The target is a TIGR01244 family phosphatase from Gammaproteobacteria.

Target sequence: MSNKINIFKISNDYSVAEQIFPEDLTEIKAAGFLAVICNRPDHEEFSQPTADAIADKCKKLGILFYHIPVLNMPIEDESIIKQHLIVKKSDGPVLAYCRSGQRSTVIWHAGLGNKLQIFDK

Starting nanobody (the binder), numbered sequentially along the chain: QVQLQESGGGLVQAGGSLRLSCATSTHTDDYPFMAWFRQAPGKEREFVAVLLTLASYTDYANSVKNRFTISRDNAKNTVYLQMNSLKPEDTAVYYCAAAKFPYDPRVAGEYNNWGQGTQVTVSS

The two are predicted to dock like this:
């Protein structure tokens, strides 16, 4: 039986988690998240749900879903910019996840840097 | 439960250079935020620099910008602080710190993994 997921609040509008599963999304909706971002490429682990499986459940629950997979290290500037734009335009809190939440955490802090403030913050 | 060990501190003349090393007991990618802080006598620990190990991103305190460079060598599990154009006000104990999920990576309280520190003394 899957237990309660660990969510780490990174800012007022941005939180991160380790890998989530479709059955977690009812709790995520109830916690008030308006959008979910997957930073994990499909097929990193055998037991990993696909981003599409998460997206399908998000759609049923009225949660916006985005797939911005981190395919290369270091994390690409384009992914950082795209993720920050999604959070900035959101009318409420966003949950991002990957395997451990660490890629999602780094994306947030990297996008706060002066060098990547191409768009108005 | 990462172990951090600083080295490379010492006495140097103003205008000189030092390179500090922080050896980590795990791969540097295991802690996405690797930072240097410093503490002068009678002062609180002060942010110096942070490296986001999963991205090509660094950040610096204004007082050290353009003089200090944080970097790493993944093969050696080591983070560096290159300190150039040193001034007497750079005199402090320098600490390496590591974090996974900081709210604010410039705040010392966000870090729960610390080295024991290395003394840097800059004489005029």
């Amino acid at each position: 039986m899957s237990n309660k997921i660990n969510i780490f609040k990174i800012s007022n509008d941005y939180s991160v988690a380790e890998q989530i599963f479709p059955e977690d999304l009812t709790e995520i909706k109830a916690a008030g998240f308006l959008a979910v971002i997957c930073n994990r490429p499909d097929h990193e682990e055998f037991s990993q749900p696909t981003a599409d499986a998460i997206a399908d459940k998000c759609k049923k629950l009225g949660i916006l879903f985005y797939h911005i997979p981190v395919l290369n290290m270091p994390i690409e500037d384009e992914s950082i910019i795209k993720q920050h734009l999604i959070v900035k335009k959101s009318d409420g809190p966003v949950l991002a996840y990957c395997r451990s939440g660490q890629r999602s955490t780094v994306i947030w802090h990297a996008g706060l840097g002066n060098k990547l403030q191409i768009f108005d913050k | 439960q990462v172990q951090l060990q600083e080295s490379g501190g010492g006495l140097v003349q103003a205008g000189g250079s030092l390179r500090l090393s922080c050896a980590t007991s795990t791969h540097t990618d295991d802690y996405p935020f690797m930072a240097w802080f410093r503490q002068a006598p009678g002062k609180e620990r002060e942010f110096v620099a942070v490296l986001l190990t999963l991205a090509s991103y660094t950040d610096y305190a204004n007082s050290v910008k353009n003089r200090f460079t944080i970097s790493r060598d993944n093969a050696k599990n080591t983070v560096y602080l290159q300190m150039n154009s040193l001034k007497p006000e750079d005199t402090a104990v320098y600490y390496c710190a590591a974090a996974k999920f900081p709210y604010d990576p410039r705040v010392a309280g966000e870090y729960n993994n610390w080295g024991q520190g290395t003394q840097v003394t800059v004489s005029s």

All structures and changes in binding described here are computed, not measured.

Could the binder mutation Pro32Gln weaken the interaction with the target?

Prediction: Yes, it likely weakens it greatly. In the parent, the best design so far, Pro32 of CDR1 rests against target Gln102 and Val106. The mutant cannot be placed on the target with confidence. Losing the rigid proline ring may loosen the loop. The parent stays.

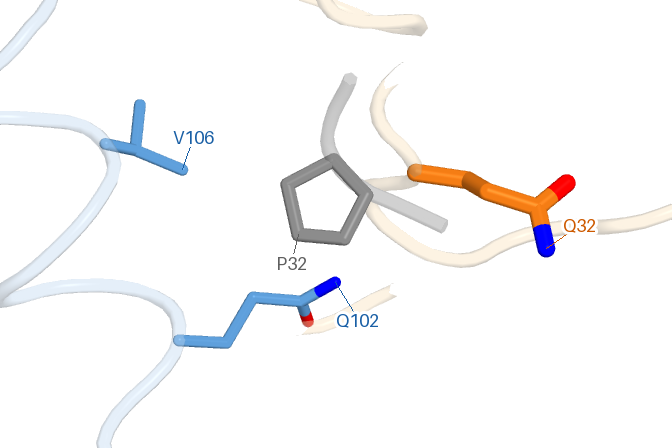
Pro32Gln beside target Gln102 and Val106, with the old side chain gray, the new one orange and target residues blue. These views use one predicted model apiece and draw its polar contacts as dashes; only those that persist from model to model count as bonds in the text.

Is the Ala55Lys mutant expected to gain or lose affinity?

Prediction: Likely to lose a great deal. Ala55 of CDR2 only grazes target Pro74, Ile75, Val106 and Ala110. No reliable complex emerges with lysine, perhaps because this nonpolar recess has little room for a long side chain. The mutation is dropped.

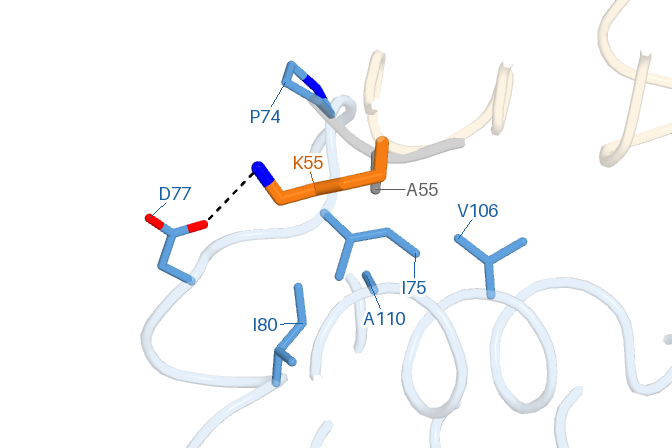
Ala55Lys with target Pro74, Ile75, Val106 and Ala110.

Is Leu54Val with Pro105His predicted to be a gain-of-affinity pair?

Prediction: No, it should reduce affinity sharply. Leu54 of CDR2 nestles among target Met73, Ile75, Gln102, Arg103 and Val106, with a backbone-to-backbone hydrogen bond to Ile75. Pro105 of CDR3 lies against target His109. The mutant's placement is uncertain. Valine may fill the leucine's site poorly, but either mutation could be responsible, and neither is kept.

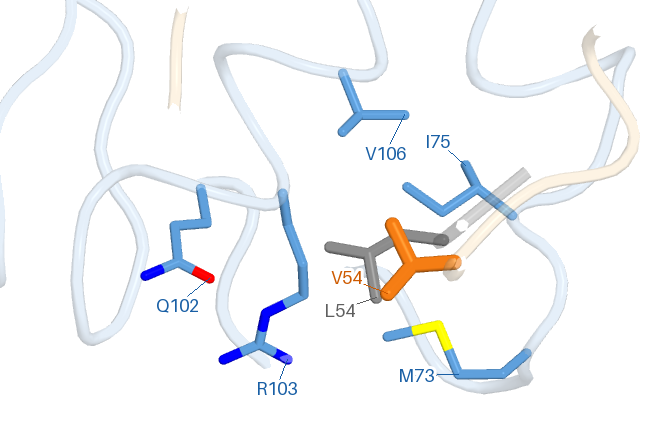
Leu54Val, laid onto the parent's pose, with target Met73, Ile75, Gln102, Arg103 and Val106.

Should Leu52Ala weaken or strengthen the binder's association with the target?

Prediction: Weakens it, by a wide margin. Leu52 of CDR2 covers Val106, His109 and Ala110 on a target helix. Alanine gives no dependable binding pose, and its methyl group is probably too small to cover that surface. Leucine stays.

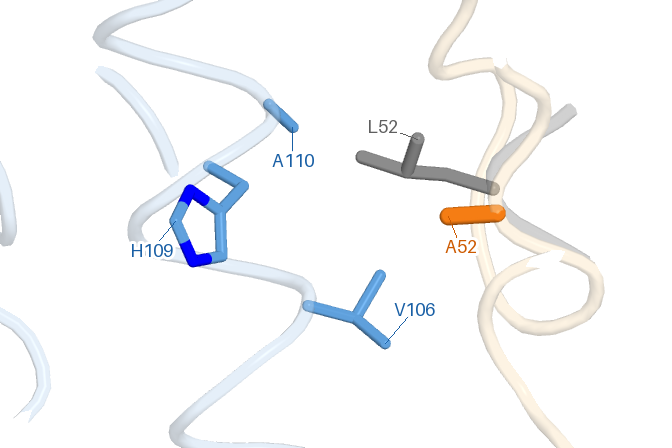
Leu52Ala against target Val106, His109 and Ala110.

Which label fits Tyr103Leu: beneficial, detrimental or neutral?

Prediction: Roughly neutral. Tyr103 of CDR3 contacts target Ile10 and Ser11, while leucine contacts Phe8 and Ile10 on the same strand. Elsewhere, binder Leu54 loses its packing against target Ile75, and binder Phe101 against Val16. The aromatic ring at 103 seems dispensable, but the parent is retained.

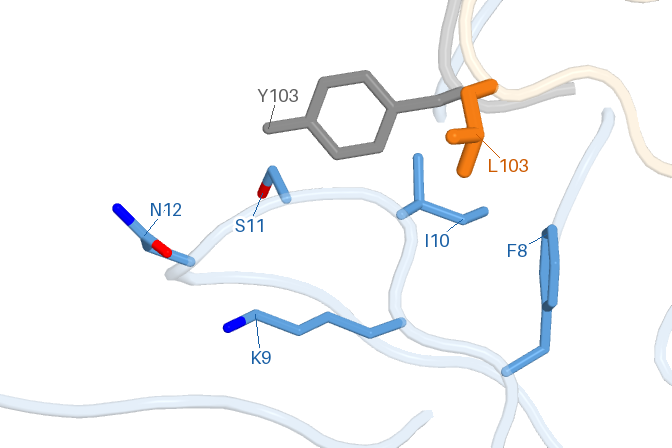
Tyr103Leu near target Phe8, Ile10 and Ser11.

Could Tyr57His with Tyr103Val weaken the interaction?

Prediction: Unlikely; the pair should strengthen it greatly. Tyr57 of CDR2 leaned on target Ala110. Histidine keeps that contact, reaches Lys115 and Leu116, and hydrogen-bonds to Asp77, a natural partner for its ring NH. Val103 gives up tyrosine's packing and merely brushes target Lys9, Ile10 and His109, while binder Phe101 loses target Val16. The contacts point toward histidine, though this mutant cannot apportion the credit. It becomes the parent.

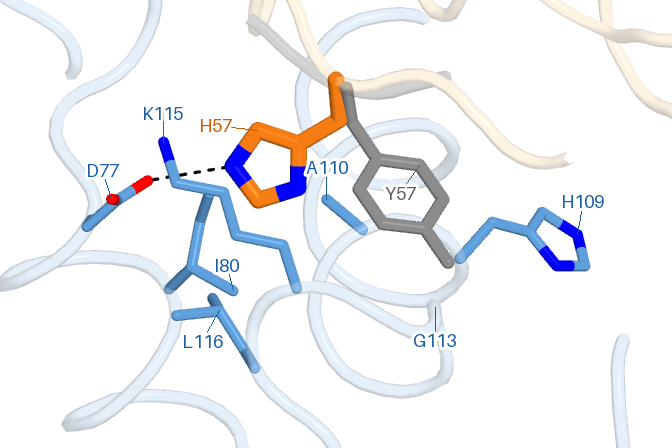
Tyr57His with target Asp77, Ala110, Lys115 and Leu116.

Is the mutant carrying Leu52Asn and Asp104Arg likely to gain or lose affinity?

Prediction: Likely to lose heavily. Leu52 covers target Val106, His109 and Ala110, whereas Asp104 of CDR3 hardly meets His109. The mutant has no trustworthy pose. A small polar amide seems ill suited to leucine's largely nonpolar patch, but the charge reversal at 104 may also contribute. Both are discarded.

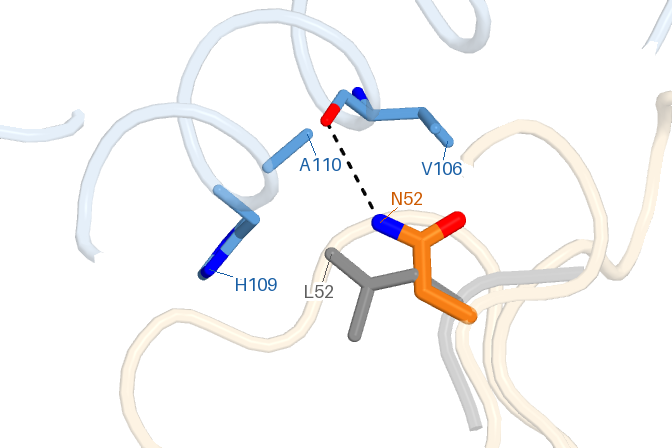
Leu52Asn facing target Val106, His109 and Ala110.

Is Phe101Leu predicted to be a gain-of-affinity substitution?

Prediction: Yes, affinity should improve. The parent's Phe101, in CDR3, touches target Phe8, Ser100, Gly101 and Gln102. Leucine trades Ser100 for Thr105 and keeps the rest. Nearby, binder Val103 now packs against target Ile10, and its backbone hydrogen-bonds to His109. The smaller hydrophobic side chain may let CDR3 settle closer. This mutant is the new parent.

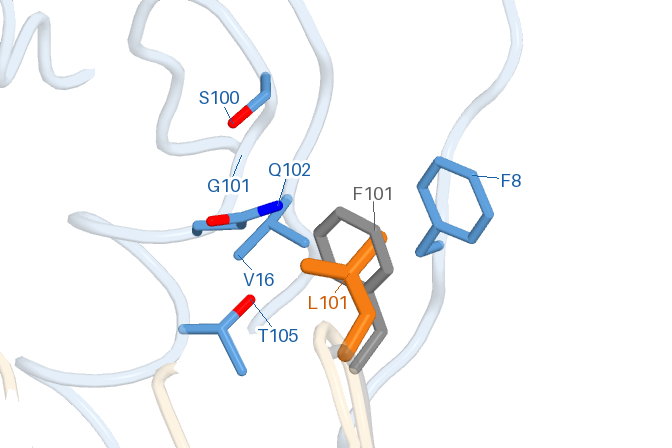
Phe101Leu among target Phe8, Ser100, Gly101, Gln102 and Thr105.

Should Ala55Leu weaken or strengthen the association?

Prediction: Weakens it severely. Ala55 lightly touches target Pro74, Ile75, Ile80, Val106 and Ala110, and with leucine the complex cannot be modelled confidently. Since lysine also fared badly, the limit is probably size, even when the added bulk is hydrophobic. Alanine stays.

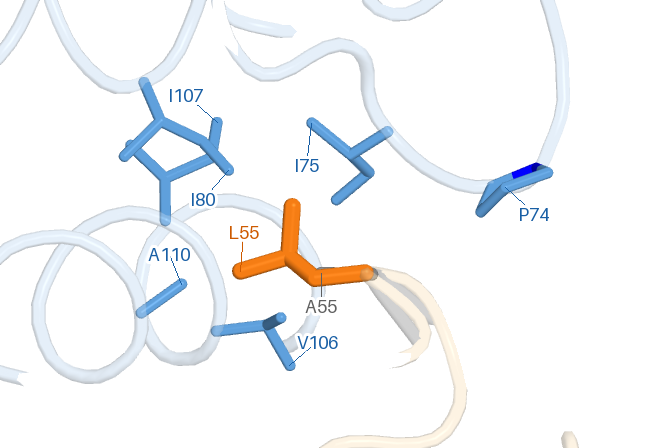
Ala55Leu, laid onto the parent's pose, with target Pro74, Ile75, Ile80, Val106 and Ala110.

Is His57Tyr with Pro105Arg beneficial, detrimental or neutral?

Prediction: Strongly detrimental. Tyrosine retains target Ala110 but loses histidine's hydrogen bond to Asp77 and its contacts with Lys115 and Leu116. Arg105 lies against target His109 as proline did and adds a hydrogen bond to its backbone, while binder Val103 loses its own bond to His109. The losses at 57 are a plausible cause, though the mutations are not separated here. Neither is kept.

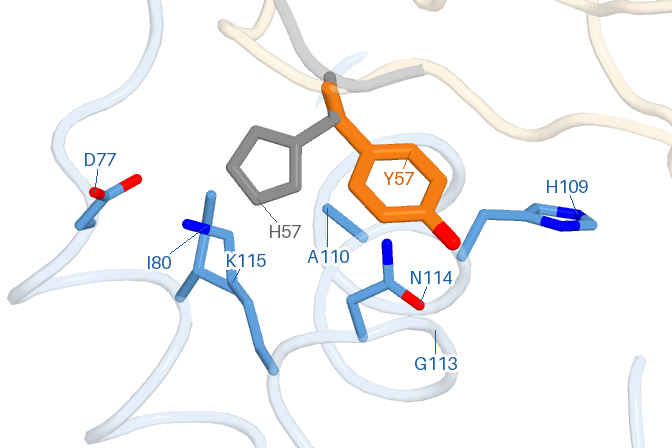
His57Tyr near target Asp77, Ala110 and Lys115.

Could Asp59Asn weaken the interaction?

Prediction: Unlikely; it should stay similar. Asp59 of CDR2 has no consistent contact with the target, and asparagine only skims target Gly113 and Asn114. The negative charge appears to matter little in this parent, which is retained.

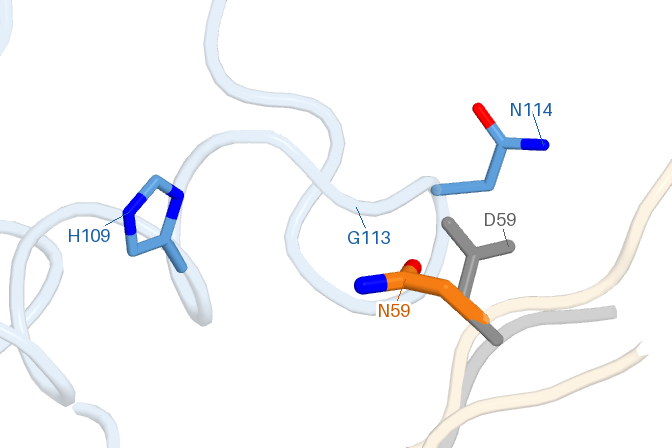
Asp59Asn near target Gly113 and Asn114.

Is the Leu54Phe mutant expected to gain or lose affinity?

Prediction: Likely to lose much of it. Leu54 sits among target Met73, Ile75, Gln102, Arg103 and Val106, and phenylalanine yields no convincing pose. Its rigid ring may not fit, which could also disturb the backbone hydrogen bond to Ile75. With the earlier valine mutant, this suggests a site selective for shape. Leucine stays.

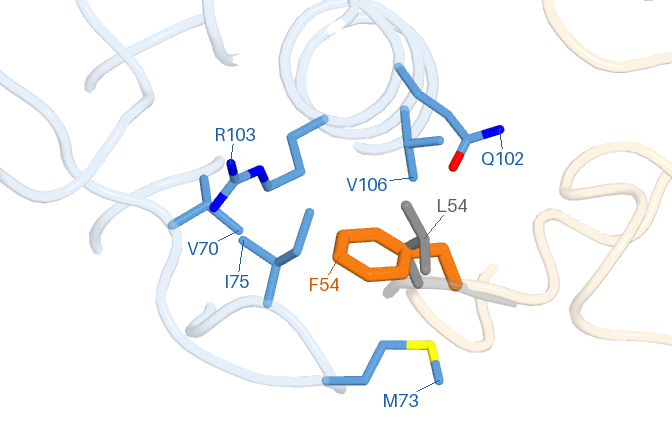
Leu54Phe with target Met73, Ile75, Gln102, Arg103 and Val106.

Is Asp30Thr with Leu52Pro predicted to be a gain-of-affinity pair?

Prediction: No, affinity should fall steeply. Asp30 of CDR1 only brushes target Gln102, while Leu52 covers Val106, His109 and Ala110. The mutant finds no well-defined position on the target. Proline has less reach than leucine and may distort CDR2, although an effect of Thr30 cannot be excluded. The parent stays.

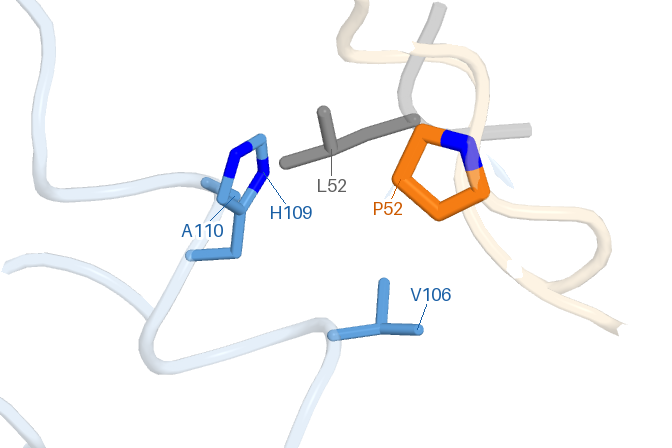
Leu52Pro beside target Val106, His109 and Ala110.

Should Leu52Tyr with Val107Arg weaken or strengthen the association?

Prediction: Strengthens it. Tyr52 keeps leucine's contacts with target His109 and Ala110 but gives up Val106. Position 107 of CDR3 makes no lasting target contact as either valine or arginine. New contacts appear elsewhere: binder Asp59 meets target Gly113 and hydrogen-bonds to the backbone of Asn114, and the backbone of binder framework residue Tyr60 also bonds to Asn114. The large ring may reseat CDR2 toward this target loop, but neither mutation is tested alone. Both pass into the new parent.

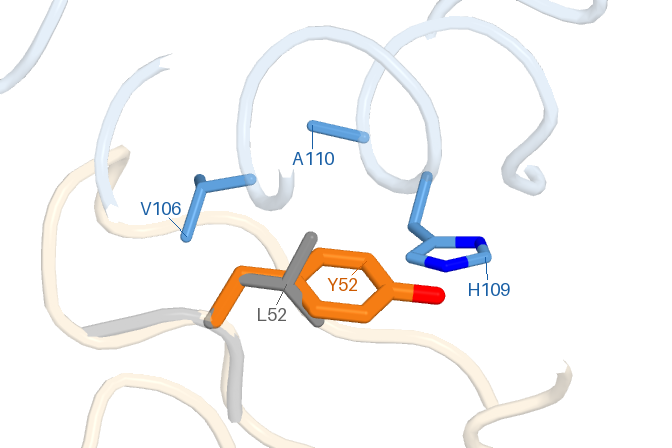
Leu52Tyr against target Val106, His109 and Ala110.

Which label fits His57Tyr on its own: beneficial, detrimental or neutral?

Prediction: Detrimental, and markedly so. Here tyrosine keeps the hydrogen bond to target Asp77 and the contacts with Ala110, Lys115 and Leu116, and even adds Ile80. However, binder Asp59 and Tyr60 lose their hold on target Gly113 and Asn114. Histidine's advantage therefore seems to go beyond bonding to Asp77: its compact ring may let the neighboring backbone approach the target. His57 stays.

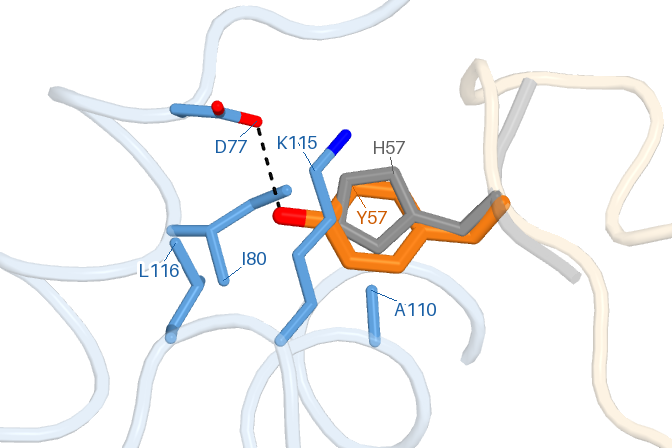
His57Tyr with target Asp77, Ile80, Ala110, Lys115 and Leu116.

Could Pro102Lys weaken the interaction?

Prediction: Yes, it likely weakens it substantially. The backbone of Pro102 in CDR3 hydrogen-bonds to target His109, and lysine preserves that bond. The only contact lost is between binder Phe33 and target Val106, which hardly explains so large a drop. Proline may help by holding CDR3 in shape, and it is retained.

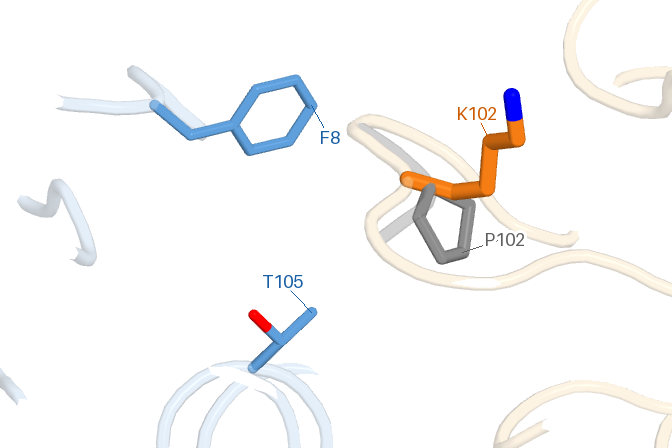
Pro102Lys near target Phe8 and Thr105.

Is the Pro32Thr mutant expected to gain or lose affinity?

Prediction: Likely to lose it, by a large margin. Pro32 touches target Gln102 in this parent. Threonine keeps that contact and adds Val106, but the backbone hydrogen bond from binder Tyr60 to target Asn114 disappears. The local contacts do not account for the result. As with glutamine, the likelier cost is losing proline's restraint on CDR1. The parent stays.

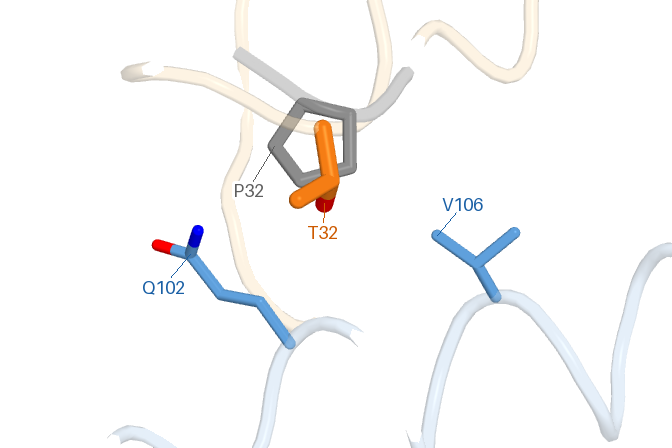
Pro32Thr beside target Gln102 and Val106.

The best design overall carries Leu52Tyr, Tyr57His, Phe101Leu, Tyr103Val and Val107Arg. Its interface is modelled with confidence, and it is predicted to bind far better than the starting nanobody.

Final sequence: QVQLQESGGGLVQAGGSLRLSCATSTHTDDYPFMAWFRQAPGKEREFVAVLYTLASHTDYANSVKNRFTISRDNAKNTVYLQMNSLKPEDTAVYYCAAAKLPVDPRRAGEYNNWGQGTQVTVSS

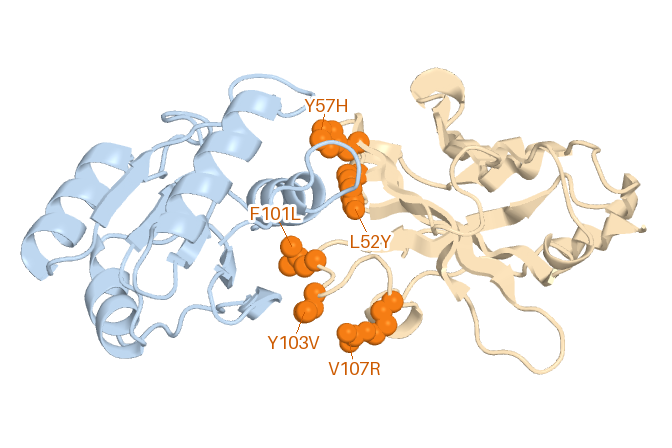
The final complex, with the target pale blue, the binder pale orange and side chains that differ from the start as orange spheres.

The predictions favor a binder that covers the target helix from Gln102 to Ala110 with close-fitting, mostly hydrophobic side chains. Binder Phe33, Tyr52, Leu54, Leu101 and Pro105 provide much of that cover. Position 52 appears to need a large side chain, leucine or tyrosine. Position 54 favors leucine, which also sits against target Met73 and Ile75, and position 101 favors leucine over phenylalanine. Position 103, by the target strand around Ile10, is more forgiving and accommodates tyrosine, leucine or valine.

At the polar edge, the predictions favor histidine at binder position 57, facing target Asp77, along with hydrogen bonds from binder Asp59 and Tyr60 to target Asn114. They also favor keeping the prolines at binder positions 32 and 102 and the small alanine at 55. They argue against bulk at 55, an aromatic ring at 54, short side chains at 52 and a return to tyrosine at 57, even where a replacement adds contacts of its own.